A tryptophan sits in the loop between two long helices of this target, a WXG100 family type VII secretion target from Micromonospora. It marks one end of a long, largely hydrophobic site, along which a 71-residue minibinder lays its own two helices. Every structure and binding outcome here is computed, not measured.

Target sequence: MATPYHADHATLRVAADRVRATHDDLGSELRRVGGAVDELAETWSGAGASKYQDLVRRWRHDVERLLEELHVMAEMLDRSAAGQQDSDEGELTALRRVVDALNPPPEAES

Starting binder: MADETTKEKLSEILEFISAVISKLEELAASFDEDNPIERPLKARVREALETHYEDKDEVESALEEVEEELE

Computed backbone of the complex, before any changes:
């Protein structure tokens, strides 16, 4: 460990800005390519088309989930930055619970 | 049937997935593992990378199939 880390709001704000920039970049690229991909998914018909449609649907779901996770990460970092001025490790635990609530594991039922 | 339009669209998706992977690799590298807030986020981004590596492999395979049908 090089130095003891104390999380200050400026460091957490820089991390939040990086996550937000990544989210915004990928969101813009998805919007640019997504219209063309949606047209393909609607016009793909016939016996060979269904495998490409399944692939595109899975890919889109993975990207949309990624964008939501990046959004939540940025919000969590902003909340940690605000809380770190007046709080201890308890704020980190509370924010992790918020992230977990937004991305719950699949329900554990048989 | 595969055609040139399908090849073009799969190529656009592949370029996008490659950009996703590149951006996520940069983001993960920017997180400091010594920072207790950033460390779990770095791990989460690495998990997302695994999903997108798999997506990339599937699109590459589909693109190879389309290219074979066009020859």
């Amino acid at each position: 460990m090089a130095t003891p880390y104390h999380a200050d709001h400026a460091t957490l704000r820089v991390a939040a800005d990086r996550v937000r920039a990544t989210h915004d970049d990928l969101g813009s690229e998805l919007r640019r390519v997504g219209g063309a991909v949606d047209e393909l998914a609607e016009t793909w018909s016939g016996a060979g088309a269904s495998k490409y449609q399944d692939l595109v649907r899975r890919w889109r779901h993975d990207v949309e989930r990624l964008l939501e996770e990046l959004h939540v990460m940025a919000e969590m970092l902003d909340r940690s930055a605000a809380g770190q001025q007046d709080s201890d490790e308890g704020e980190l635990t509370a924010l992790r619970r918020v992230v977990d609530a937004l991305n719950p594991p699949p329900e554990a039922e048989s | 049937m595969a055609d040139e339009t399908t090849k073009e669209k799969l190529s656009e998706i592949l370029e996008f997935i490659s950009a996703v992977i590149s951006k996520l690799e940069e983001l993960a590298a920017s997180f400091d593992e010594d920072n207790p807030i950033e460390r779990p986020l770095k791990a989460r981004v690495r998990e997302a990378l695994e999903t997108h590596y798999e997506d990339k492999d599937e699109v590459e395979s589909a693109l190879e199939e389309v290219e074979e049908e066009l020859e």

That tryptophan is Trp44. Mutations are always in the binder, and three-letter residue names belong to the target unless labelled otherwise. Each step is compared with the running best.

What do threonine 5 to serine, glutamate 12 to leucine and aspartate 34 to asparagine do to target engagement?

Prediction: Engagement is probably stronger, and this becomes the running best. In the first helix, position 5 trades a light touch on Leu40 for one on Thr43, while position 12 still grazes Val33 and Ala36. Loop position 34 now brushes Tyr5. Leucine may suit its nonpolar neighbours better than glutamate does, but such faint contacts explain little.

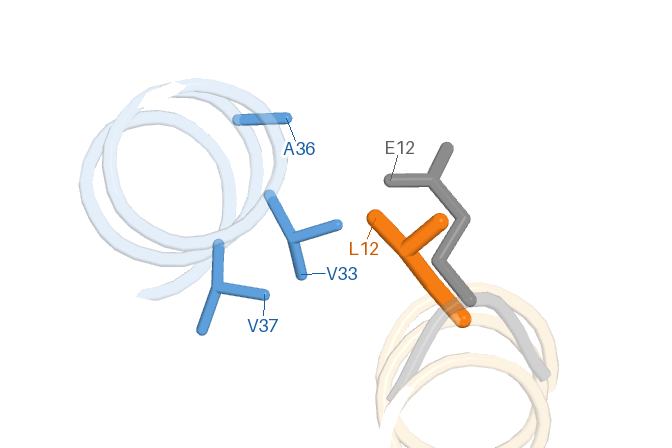
Glutamate 12 to leucine near Val33, Ala36 and Val37, with the old side chain gray, the new one orange and target residues blue. Only one of the repeated predictions is pictured each time, with dashes for its possible hydrogen bonds; the discussion ignores those that don't recur across predictions.

Would you expect phenylalanine 16 to tryptophan and leucine 27 to tryptophan to destabilise the complex?

Prediction: Yes, likely severely. Both lie in the first helix, where the phenylalanine rests against Glu29, Leu30, Val33, Trp59 and Val63, and the leucine against Arg18, Val19 and Thr22. The variant cannot be placed reliably on the target, perhaps because one or both larger rings do not fit.

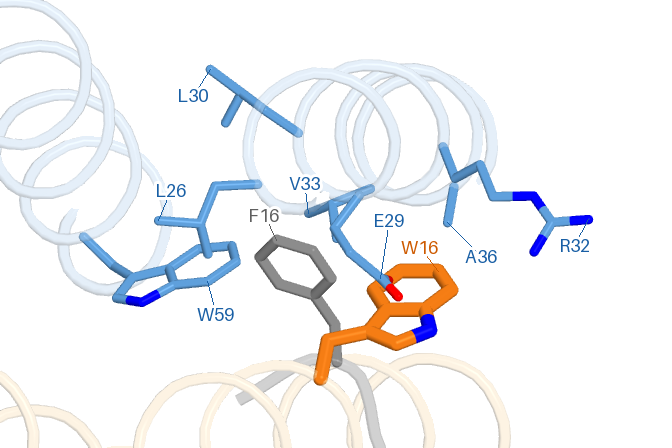
Phenylalanine 16 to tryptophan among Leu30, Val33 and Trp59.

Is a version with phenylalanine 16 to isoleucine, lysine 23 to asparagine and phenylalanine 31 to methionine a better binder?

Prediction: No, it is expected to be poorer. Isoleucine keeps Val33 and Trp59 but loses Glu29, Leu30 and Val63. Position 23, further along the helix, gives up its salt bridge to Asp25, and loop position 31 lets go of Val19 and Met73. Any of these losses could matter.

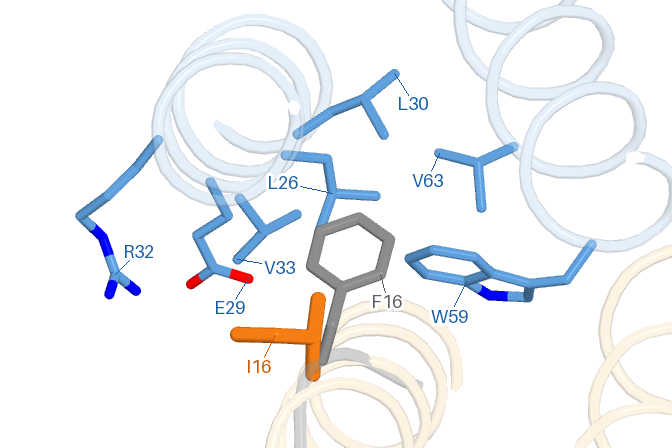
Phenylalanine 16 to isoleucine beside Val33, Trp59 and Val63.

True or false: leucine 27 to phenylalanine, leucine 41 to valine and aspartate 55 to asparagine strengthen binding?

Prediction: False; modelled binding gets much weaker. In the second helix, the original leucine 41 covers Met73, Met76 and Leu77, and the aspartate sits uncomfortably near Asp62. Removing that charge sounds helpful, yet no dependable binding arrangement emerges. A ring at 27 is again a suspect.

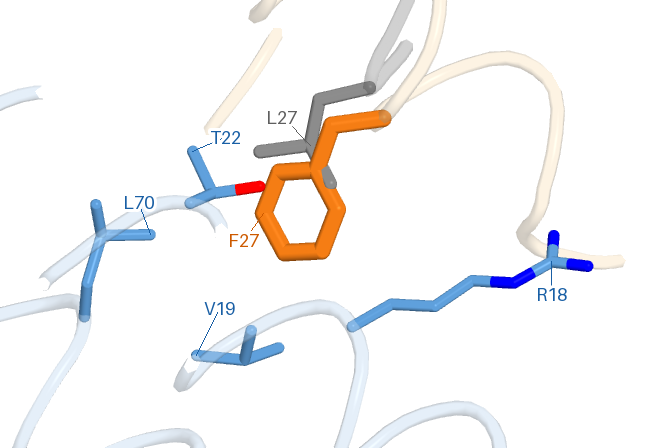
Leucine 27 to phenylalanine near Arg18, Val19 and Thr22.

Is a variant with leucine 27 to isoleucine and serine 30 to histidine worth pursuing?

Prediction: Not for binding, which is computed to be about the same. Isoleucine retains Arg18, Val19 and Thr22, and histidine, at the end of the first helix, leans on Arg18 as serine does. An aliphatic side chain of leucine's size appears acceptable at 27.

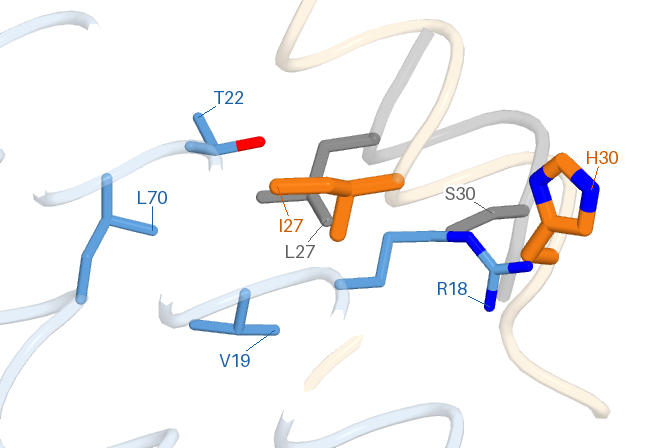
Leucine 27 to isoleucine and serine 30 to histidine beside Arg18, Val19 and Thr22.

Suppose we introduce lysine 9 to asparagine, proline 36 to phenylalanine and threonine 51 to tyrosine. What happens to binding?

Prediction: It would probably weaken. Position 9, in the first helix, loses its contact with Trp44 and its hydrogen bond to the Leu40 backbone. The new loop phenylalanine reaches Leu95 and the second-helix tyrosine adds Arg65, but binder Phe31 leaves Met73. Extra peripheral contacts apparently do not compensate.

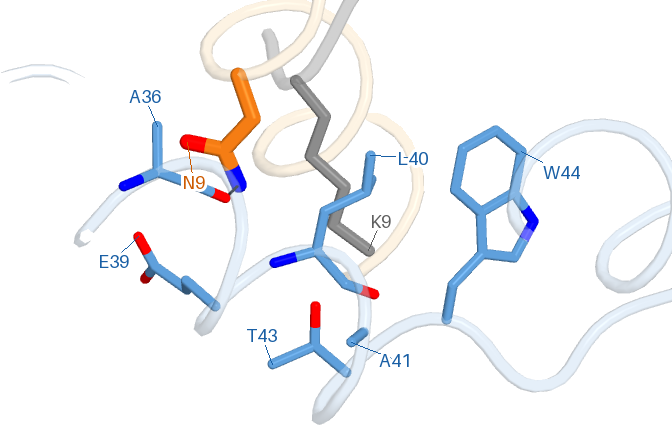
Lysine 9 to asparagine near Ala36, Leu40 and Trp44.

How do threonine 6 to glutamate, leucine 27 to threonine and alanine 62 to glycine affect engagement?

Prediction: Engagement is probably far weaker. Position 6, early in the first helix, loses Tyr52 and only skims Trp44. Threonine 27 hydrogen bonds to Thr22 but abandons Arg18 and Val19. Glycine in the second helix hardly reaches Tyr52 and may loosen that helix. Nonpolar packing thins at both ends of the site.

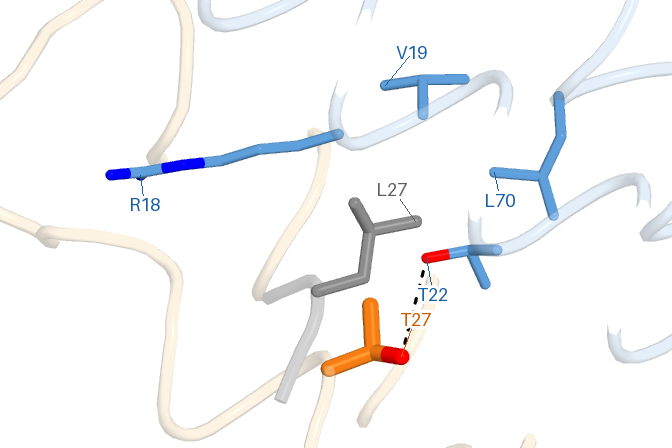
Leucine 27 to threonine beside Arg18, Val19 and Thr22.

Would leucine 10 to tyrosine, leucine 12 to proline and isoleucine 13 to valine destabilise the complex?

Prediction: Yes, that is likely. Tyrosine sits more firmly on Tyr52, but binder Thr6 and Ala62 lose that ring. Valine keeps Trp59 and swaps Val37 and Val56 for Tyr52. Proline only grazes Val33 and, lacking a backbone amide hydrogen, may disturb the first helix, which carries all three mutations.

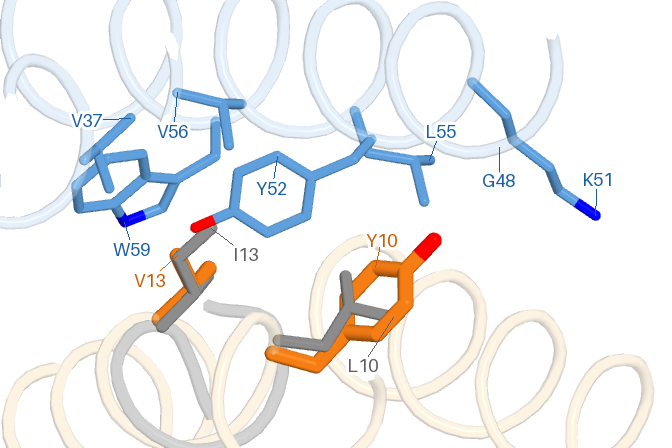
Isoleucine 13 to valine and leucine 10 to tyrosine around Val37, Tyr52 and Trp59.

Do threonine 6 to isoleucine and asparagine 35 to lysine make a better binder than the running best?

Prediction: No, a poorer one is expected. Isoleucine holds Trp44 but not Tyr52. In the loop, lysine meets Thr11, and the asparagine's hydrogen bond to Tyr5 disappears. Both replacements tried at 6 lose Tyr52, hinting that small, polar threonine fits this aromatic corner well.

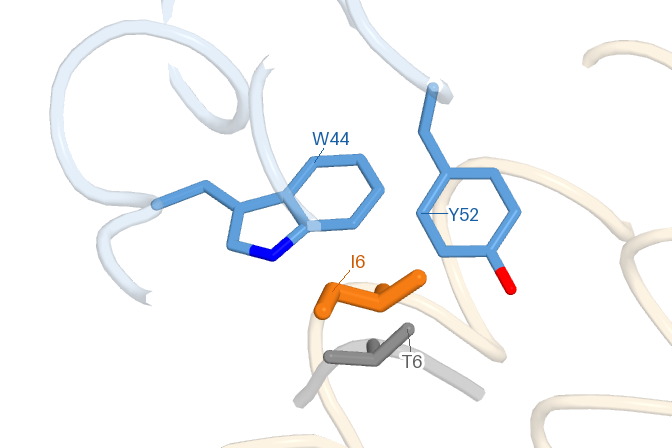
Threonine 6 to isoleucine beside Trp44 and Tyr52.

True or false: leucine 27 to valine and valine 66 to alanine strengthen binding?

Prediction: False; binding is modelled as weaker. Valine 27 reaches only Thr22, and alanine, late in the second helix, scarcely meets Tyr52. Both side chains seem too short to keep the original packing, though their effects cannot be separated.

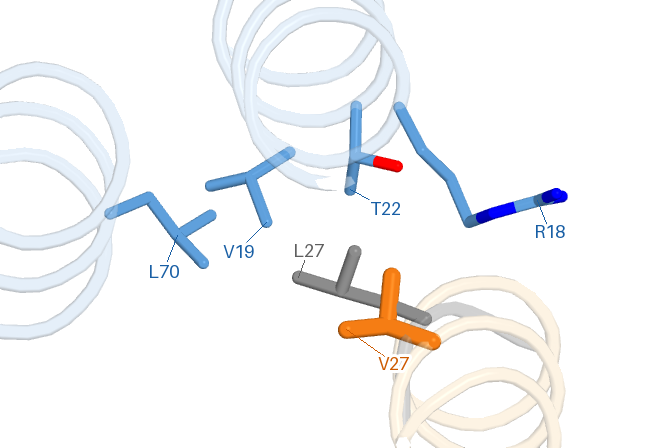
Leucine 27 to valine near Arg18, Val19 and Thr22.

Are leucine 41 to valine and valine 66 to isoleucine worth pursuing?

Prediction: Not for binding, which is likely about unchanged. Valine keeps Met73 and Leu77 while releasing Met76, and isoleucine stays on Tyr52. Since valine 41 is tolerated here, it is unlikely to be the sole cause of the earlier large drop.

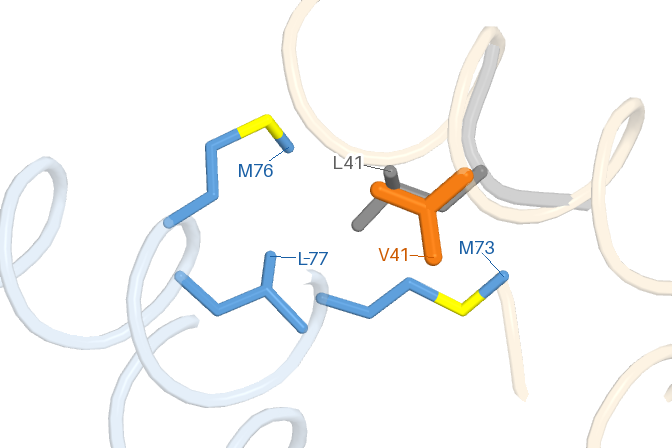
Leucine 41 to valine beside Met73, Met76 and Leu77.

Suppose the first helix receives valine 20 to tryptophan and serine 30 to tryptophan. How would binding respond?

Prediction: It would probably weaken greatly. Position 20 extends from Leu26 to Val63, Leu66 and Leu67, and position 30 adds Val14 and Ala15 to Arg18. However, binder Phe16 loses Val63, binder Leu27 loses Arg18 and binder Val45 loses Met73. The bulky rings may win their contacts by displacing their neighbours.

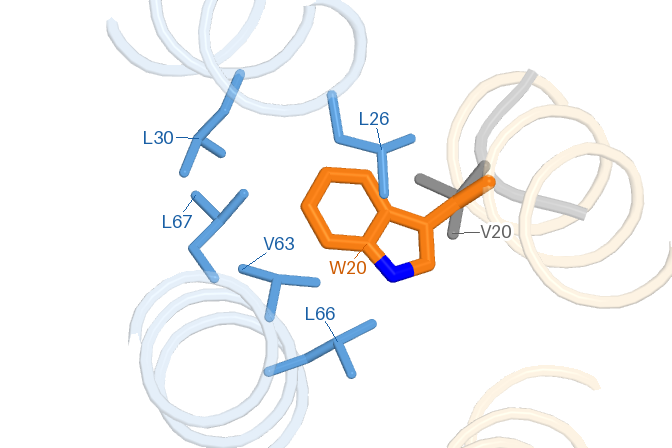
Valine 20 to tryptophan among Leu26, Val63, Leu66 and Leu67.

What follows for engagement from serine 5 to leucine, phenylalanine 31 to leucine and glutamate 65 to arginine?

Prediction: It is probably weaker. Leucine 5 makes only glancing contacts. Leucine 31 slips off Val19 and Met73, as methionine does, suggesting that the ring is needed to span them. In the second helix, arginine turns a salt bridge with Lys51 into a meeting of positive charges.

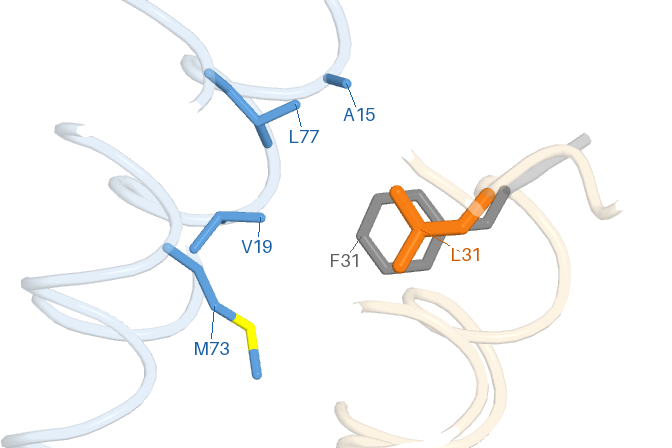
Phenylalanine 31 to leucine near Ala15, Val19 and Met73.

Would you expect glutamate 58 to aspartate and alanine 62 to isoleucine to destabilise the complex?

Prediction: No, stability likely stays about the same. Aspartate, in the second helix, preserves the salt bridge to Arg58 but leaves Leu55. Isoleucine adds Trp44, Lys51 and Leu55 to Tyr52, while binder Thr6 loses Tyr52 and binder Ile13 loses Trp59. Gains and losses may cancel.

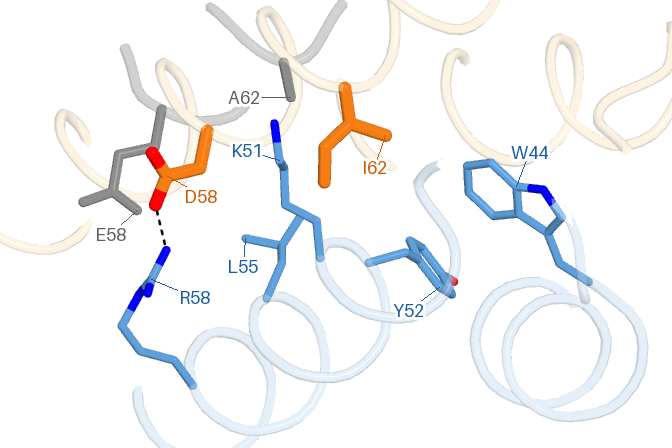
Alanine 62 to isoleucine and glutamate 58 to aspartate near Trp44, Tyr52 and Arg58.

Does a version with lysine 9 to serine and leucine 41 to alanine outdo the running best?

Prediction: Yes, it is expected to bind better, and it becomes the running best. Serine gives up Leu40 but keeps Trp44, which asparagine does not, and gains Val37. Binder Ser5 and Glu8 now rest on Leu40, and the former hydrogen bonds to Thr43. Alanine retains only Met73. Smaller side chains may let the helices settle closer, though neither mutation can be credited alone.

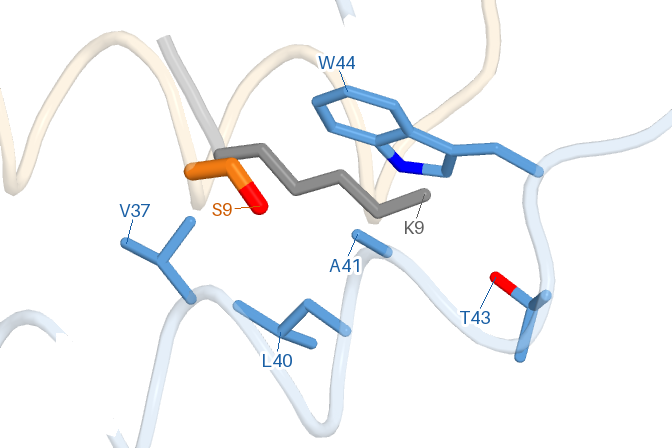
Lysine 9 to serine beside Val37, Leu40 and Trp44.

True or false: asparagine 35 to serine, arginine 44 to glutamine and glutamate 58 to arginine strengthen binding?

Prediction: False; computed binding is essentially unchanged. Position 35 still brushes Leu12, and position 44, in the second helix, still lies on Met73. Arginine 58 replaces the salt bridge to Arg58 with packing against that like charge, so the bridge seems dispensable.

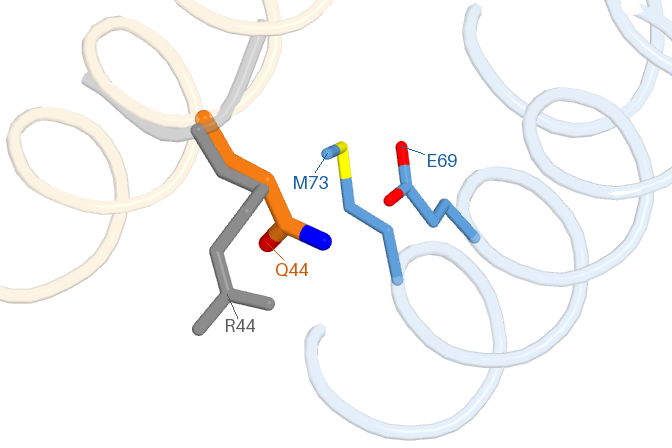
Arginine 44 to glutamine near Glu69 and Met73.

The best design overall, predicted to bind better than the start, combines threonine 5 to serine, lysine 9 to serine, glutamate 12 to leucine, aspartate 34 to asparagine and leucine 41 to alanine.

Final binder: MADESTKESLSLILEFISAVISKLEELAASFDENNPIERPAKARVREALETHYEDKDEVESALEEVEEELE

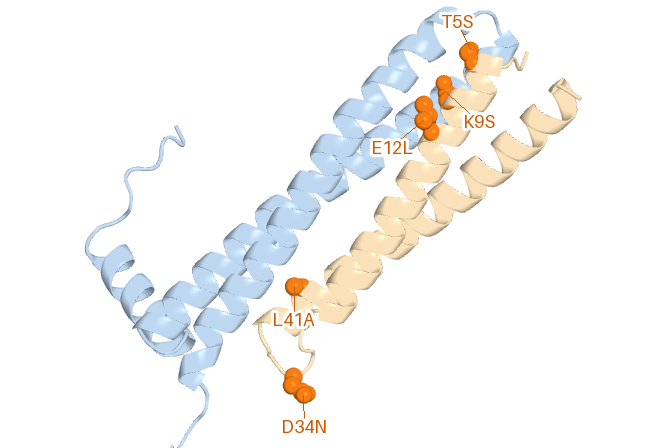
The final complex, with the target pale blue, the binder pale orange and side chains that differ from the start as orange spheres.

The predictions favor a closely fitted hydrophobic stripe, although mutations tested in groups leave each position's preference an inference. Binder Ile13 and Phe16 cover the middle of the site around Trp59. Position 27 suits leucine or isoleucine against Arg18, Val19 and Thr22, and position 31 suits phenylalanine between Val19 and Met73. Near Trp44 and Tyr52, the favored residues are threonine at 6, serine at 9 and valine or isoleucine at 66. Alanine is enough at 41.

The modelled salt bridges from binder Lys23 to Asp25 and binder Glu65 to Lys51 look worth keeping, while the charge at 58 seems flexible. The predictions disfavor tryptophan along the first helix's binding face, rings or shorter side chains at 27, and proline or glycine within the helices.